# Fitting a minibinder to an HPF/RaiA family protein

A tryptophan, with its broad two-ring side chain, is the landmark of this site. It lies on a helix of our target, an HPF/RaiA family ribosome-associated protein, and we approach it with a 66-residue minibinder.

Target sequence: MANQGIRVRLDGTATEWDVGALRKWLRREQPLDERVRAGELRIHERPVSDGTGAPMGVGTEIVLVVTGAGAAVFFQELLEQVKRAVAAWRANRDAVEAGDPPDAEVEPVNVDDR

Starting binder: DFRFKSREARRRFERAFRLYRLLVRLLGDREARRLIYFYALDHGLTPEEISFLIRLMREARERAAA

Co-folded model of the target and the binder:
Amino acid sequence: MANQGIRVRLDGTATEWDVGALRKWLRREQPLDERVRAGELRIHERPVSDGTGAPMGVGTEIVLVVTGAGAAVFFQELLEQVKRAVAAWRANRDAVEAGDPPDAEVEPVNVDDR
Amino acid sequence: DFRFKSREARRRFERAFRLYRLLVRLLGDREARRLIYFYALDHGLTPEEISFLIRLMREARERAAA
């Protein structure tokens, strides 16, 4: 069964370390954390080359999967919350590491819950 | 002005800052900041707590330079 979700993909300047950090950051962001604890959202990493075979930059991306009716009803708000959380992460990374933080693409997707 | 959600959260934060101070002595500030950032993520500090930690590390660095 396909679920509504959000894909977060970092550009080719990112490392696997960046992807892991962003996933942990998103998991702890207050509005997202509340939804995960309520069983309405799951956050995990998956291979970028899903169905294409030719990854660009890092080989993994982050997927947030809607698993409850609350998150589904307010999906547009959830998308904006994710965008803001990613922007906050980029600002934090800029303060901690040398070089520009990676750009991120945040897009709605259909996700196979399997 | 910063408020911790629990005593446990405060204790986790304080351990991270103590470790930062030790790592500065061993590795220098730049490497210490990087390691503590990932330590904080691994040990469940929230983005809000991490932002506060970064501010405190900066203040400690500035005091040491004075």

That tryptophan is the target's W25. The site also includes the aromatic W17 and W89, the small nonpolar A21, A95 and V96, and polar residues such as K24, R28, E29, N92, R93 and E97. The binder faces them with its second and third helices.

All structures and outcomes here are computed, and no experiment backs them. Each mutant carries one or more swaps in the binder and is compared with the incumbent, the best design so far.

## 1. Y37->G + L45->I

Binder Y37, on helix 2, rests against the target's A21 and V96 and hydrogen-bonds to W89. L45, in the following loop, grazes target R28.

This mutant is predicted to bind more weakly than the starting design, which stays the incumbent. It finds no reliable placement on the target. Losing the whole ring to helix-destabilizing glycine is a plausible cause, though the loop swap may contribute.

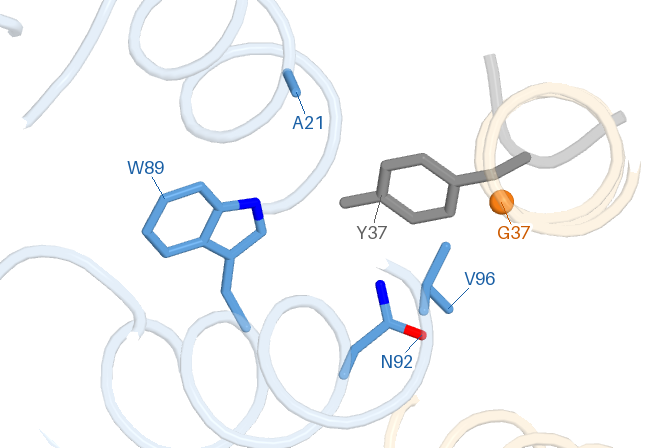
Y37->G near target A21, W89, N92 and V96, with the old side chain gray, the new one orange and target residues blue, as in all the close-ups. The close-ups each come from a single predicted structure, whose polar contacts are dashed; the discussion ignores those that don't recur across predictions.

## 2. F38->A + P47->I

Binder F38, on helix 2, lies against target W17 and A21. P47, at the start of helix 3, nestles against target W25, R28 and E29.

In predicted binding, the advantage goes to the incumbent. The mutant's docking is uncertain. Alanine gives up an aromatic surface and isoleucine gives up proline's rigidity, so either could be responsible.

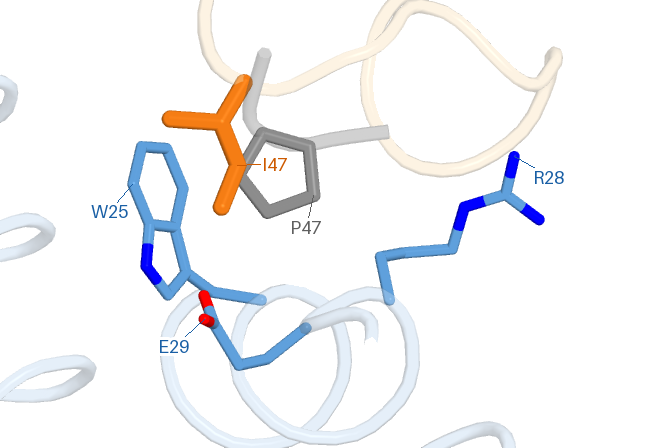
P47->I beside target W25, R28 and E29.

## 3. F38->Y

Here the binder's F38 ring, which touches target W17 and A21, acquires a hydroxyl.

Owing to this swap, the modelled complex strengthens greatly, and the mutant becomes the incumbent. Y38 keeps the packing and adds a hydrogen bond to target E97. Nearby, binder R33 now hydrogen-bonds to the backbone of target A95, and binder R34 leans on E97. Tyrosine probably suits this border between nonpolar and charged surface because it offers something to each.

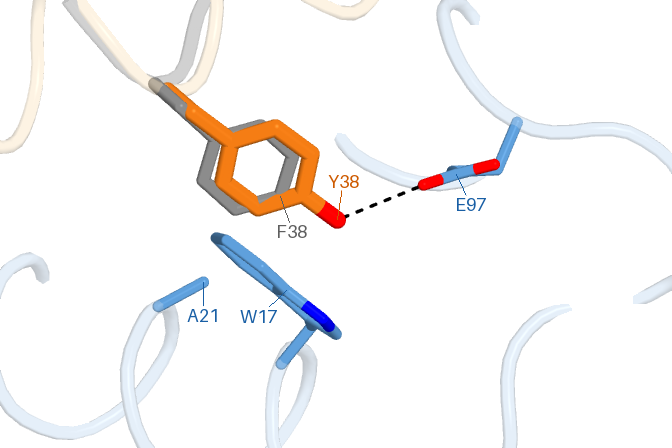
F38->Y with target W17, A21 and E97.

## 4. P47->F

Binder P47, set against target W25, R28 and E29, becomes a large aromatic residue.

Predicted affinity is sharply diminished versus the incumbent, and no dependable binding arrangement emerges. Phenylalanine might seem a natural partner for tryptophan, but it probably cannot replace proline's compact shape and constrained backbone.

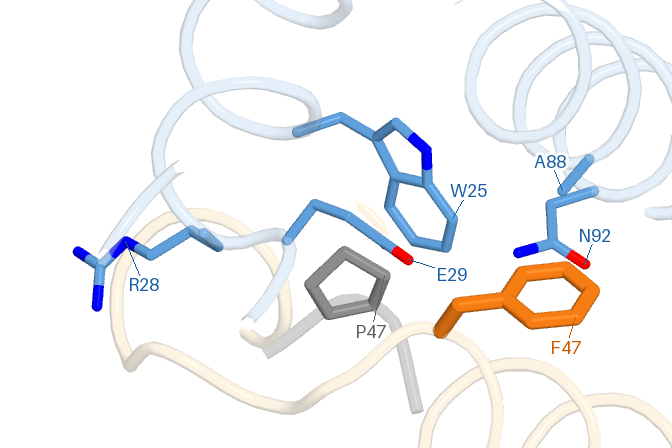
P47->F with target W25, R28, E29, A88 and N92.

## 5. R33->Q + P47->E

Binder R33, on helix 2, hydrogen-bonds to the backbone of target A95, while P47 contacts target W25, R28 and E29.

We expect much weaker binding than the incumbent's. The mutant cannot be placed with confidence. Glutamine has less reach than arginine, and glutamate may bring a negative charge close to target E29, but we cannot separate these effects.

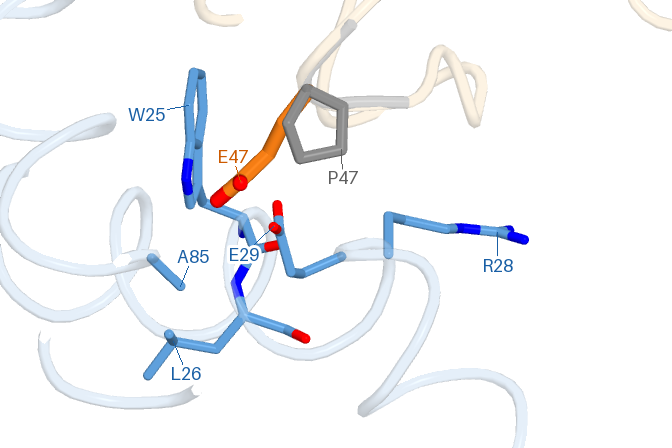
P47->E, with the mutant laid onto the earlier design's pose, near target W25, L26, R28, E29 and A85.

## 6. S51->T

Binder S51, on helix 3, hydrogen-bonds to target N92.

Against the incumbent, the predicted advantage goes to the mutant, and T51 is carried forward. The bond to N92 survives, while binder Y38 loses its packing on target W17. The contacts do not explain the gain; threonine's extra methyl may fill space or steady the hydroxyl.

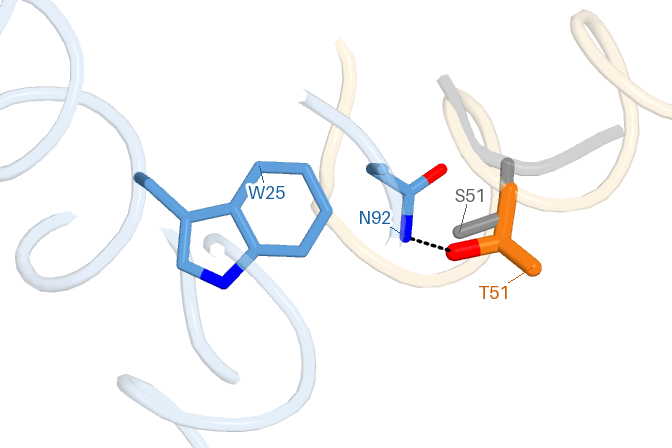
S51->T beside target W25 and N92.

## 7. L41->I + T46->E

Binder L41, on helix 2, fits against target A21, K24 and W25. T46, in the loop, only brushes target R28.

With these swaps, the modelled complex weakens greatly, so both are dropped. I41 keeps A21 and K24 and makes a backbone hydrogen bond to R28, but loses W25. E46 hardly engages R28 despite their opposite charges, and binder Y37 picks up target N92 and R93. Isoleucine's earlier branch point may spoil the fit to W25, although E46 could share the blame.

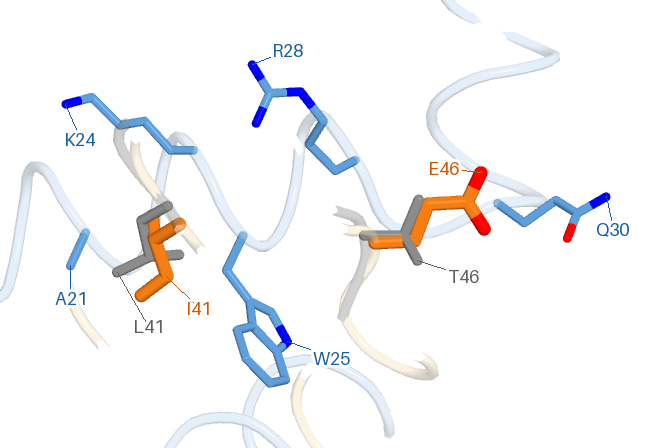
L41->I + T46->E with target A21, K24, W25, R28 and Q30.

## 8. L41->S

Binder L41 now changes alone, trading the side chain that covers target A21, K24 and W25 for a small polar one.

Computed affinity falls far below the incumbent's. S41 loses that packing, touching target W17 and making a backbone hydrogen bond to R28 instead. Binder Y37 gains target W17 and R93, and Y38 regains W17. These extra contacts apparently cannot replace a leucine seated against W25.

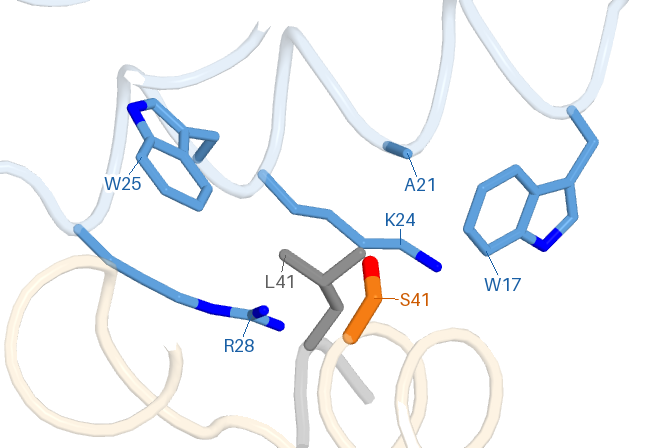
L41->S with target W17, A21, K24, W25 and R28.

## 9. T46->V

Binder T46 makes only glancing contact with target R28. Valine has a similar shape but no hydroxyl.

This mutant is expected to bind more weakly than the incumbent. V46 does pack on R28, and the backbone of binder L41 hydrogen-bonds to it, but L41 loses target W25. A threonine just before a helix often caps it, so removing the hydroxyl may disturb the local geometry.

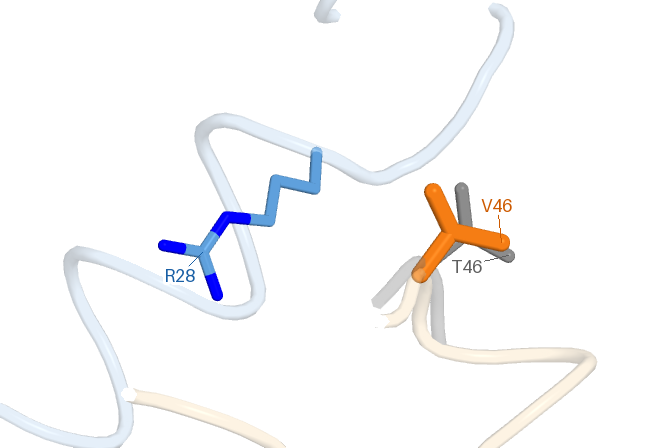
T46->V beside target R28.

## 10. L45->Y + P47->I

Binder L45 skims target R28, and P47 sits against target W25, R28 and E29.

The prediction favors the incumbent by a wide margin, and the mutant has no trustworthy docked position. Proline's removal is the likelier cause, given P47->F, but the bulky tyrosine is not tested separately.

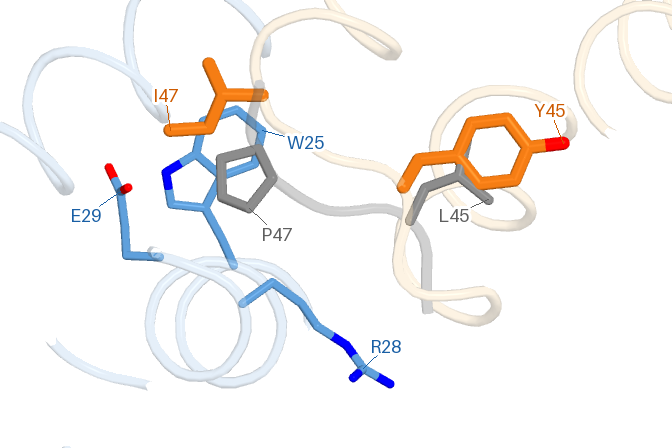
L45->Y + P47->I near target W25, R28 and E29.

## 11. R33->N + I54->K

Binder R33 reaches the backbone of target A95. I54, on helix 3, packs against target N92 and V96.

Owing to this pair, the modelled complex weakens severely. N33 has no lasting contact with the target. K54 touches N92 and hydrogen-bonds to its backbone, but leaves V96. Both the shorter reach at 33 and the charge beside nonpolar V96 may be costly.

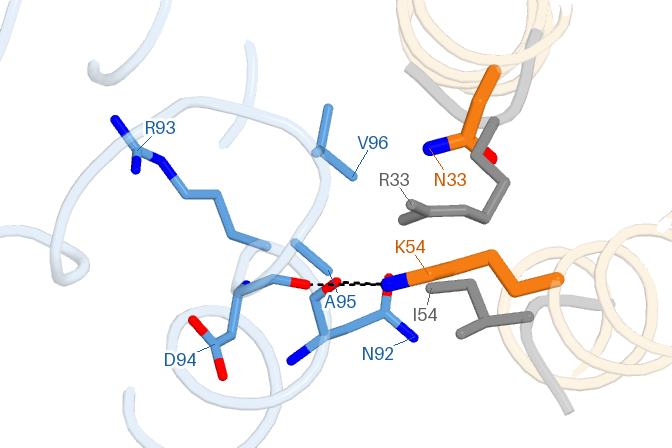
R33->N + I54->K with target N92, R93, D94, A95 and V96.

## 12. I50->L

Binder I50, on helix 3, leans against target W25. Leucine is its isomer.

Predicted affinity is diminished relative to the incumbent. L50 still touches W25, binder Y38 regains target W17, and the backbone of binder L41 hydrogen-bonds to target R28. These contacts do not account for the decline; isoleucine may simply match the tryptophan's shape better.

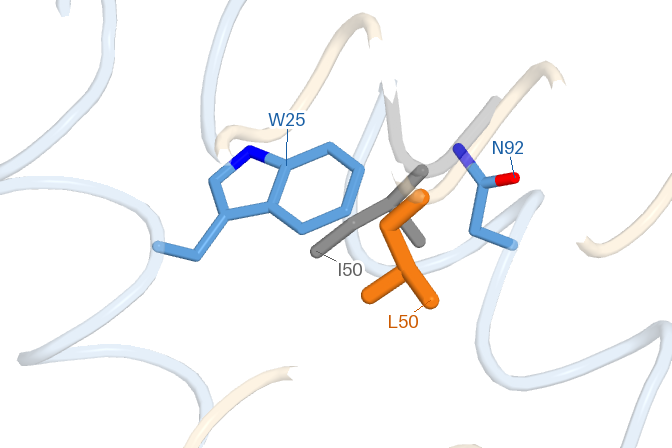
I50->L beside target W25 and N92.

## 13. I54->V

Binder I54, against target N92 and V96, is shortened by one carbon.

We expect binding on par with the incumbent, which keeps its place. V54 retains V96 but loses N92, and binder L41 gains the backbone hydrogen bond to target R28. Together with K54, this suggests that nonpolar contact with V96 matters more here than touching N92.

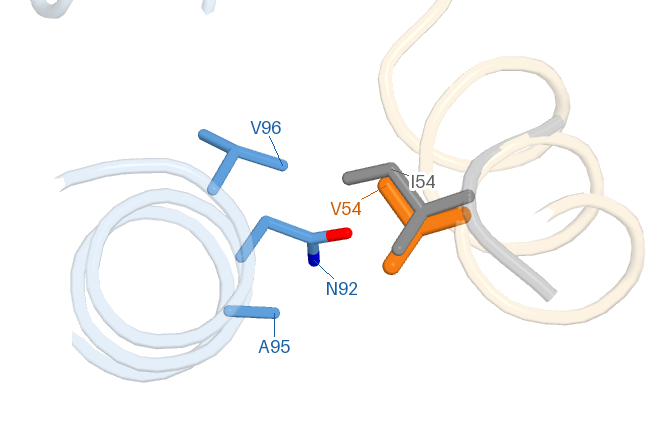
I54->V with target N92, A95 and V96.

## 14. P47->V

Valine is close in size to binder P47, which contacts target W25, R28 and E29.

In predicted binding, the incumbent holds a large advantage. No convincing complex is modelled for the mutant. Being small and nonpolar seems insufficient, which points to proline's ring shape or its hold on the backbone.

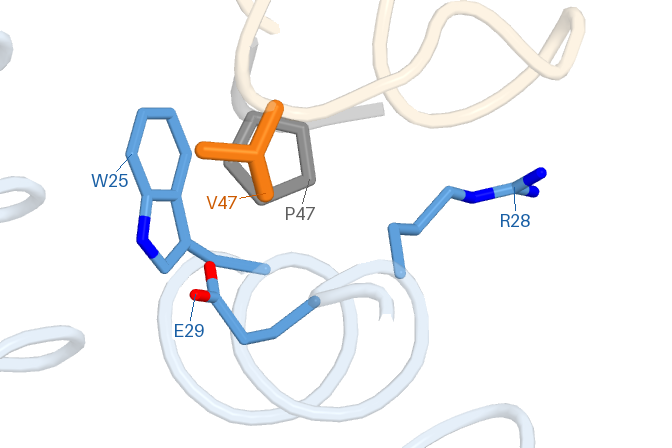
P47->V beside target W25, R28 and E29.

## 15. P47->K

Lysine puts a long, positive side chain where binder P47 meets target W25, R28 and E29.

With this swap, the predicted complex weakens greatly, and its geometry is again uncertain. Any attraction to E29 seems not to compensate. Since such varied replacements all fare poorly, the shared cause is probably the loss of proline itself.

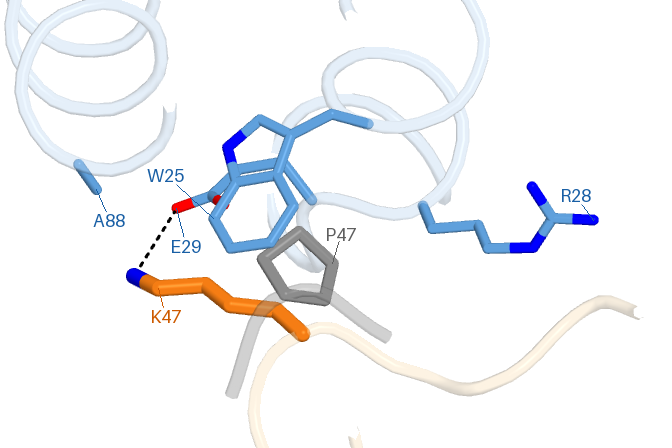
P47->K with target W25, R28, E29 and A88.

## 16. Y37->W + R58->S

In the incumbent, binder Y37 hydrogen-bonds to target W89 and touches V96. R58, on helix 3, has no persistent target contact.

Predicted affinity improves over the incumbent, and both swaps are carried forward. W37 gives up the hydrogen bond but packs against target W25, W89, N92, R93 and V96. Binder R33 gains V96 and Y38 regains target W17, while S58 stays out of contact. The larger ring plausibly helps by bridging the target's helices, but neither swap is tested alone.

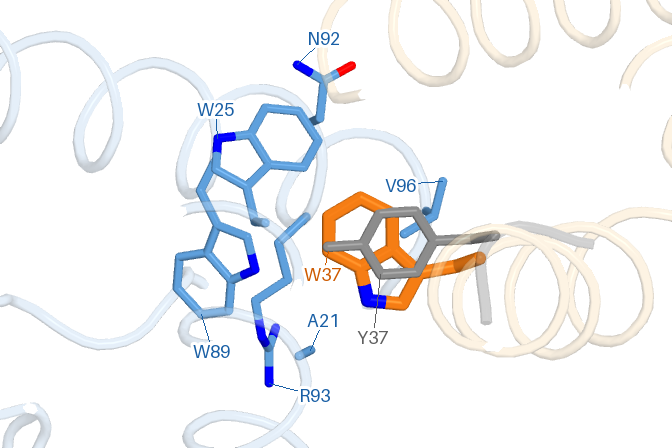
Y37->W with target A21, W25, W89, N92, R93 and V96.

## 17. F52->Y

Binder F52, on helix 3, makes no sustained contact with the target.

This mutant is predicted to bind about as well as the incumbent, so F52 stays. Y52 is likewise out of contact. The same chemical change helped at position 38, but here the hydroxyl apparently has no target partner.

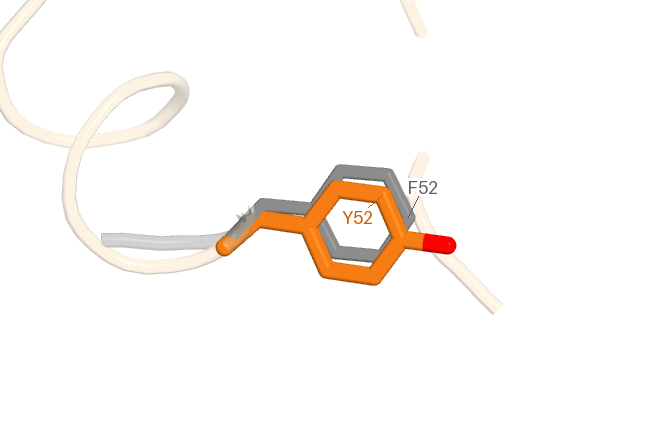
F52->Y, with no target residue close enough to be drawn.

## What this target wants from a binder

The best design carries Y37->W + F38->Y + S51->T + R58->S. It has a confidently modelled interface and is predicted to bind far better than the start.

Final binder: DFRFKSREARRRFERAFRLYRLLVRLLGDREARRLIWYYALDHGLTPEEITFLIRLMSEARERAAA

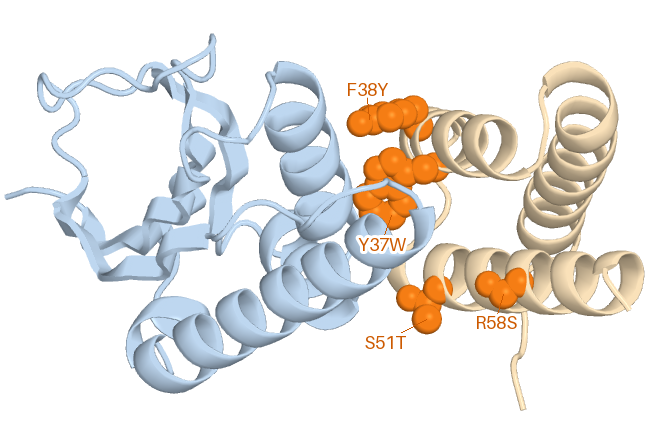
The whole final complex, with the target pale blue, the binder pale orange and side chains that differ from the start as orange spheres.

The predictions favor surrounding target W25 with closely fitted nonpolar side chains: leucine at binder position 41, proline at 47, isoleucine at 50 and a large aromatic at 37. Tryptophan at 37 also reaches target W89, N92, R93 and V96. Position 54 suits isoleucine or valine against V96.

Around this core, they favor threonine at 51 to hydrogen-bond with target N92, threonine at 46 in the loop, and tyrosine at 38 against target W17, although the tyrosine's bond to E97 is absent from the final model. Binder R33 holds the backbone of target A95, while binder R34 and D42 form salt bridges with target E97 and K24, respectively; none of these three is tested alone.

Above all, the predictions argue against replacing binder P47 or L41. Stripping the rings from 37 or 38, shortening R33 and charging 54 also look unwise, though that evidence comes from paired swaps. New contacts with target R28 never accompany a predicted gain, so avoid pursuing them at the expense of the fit around W25.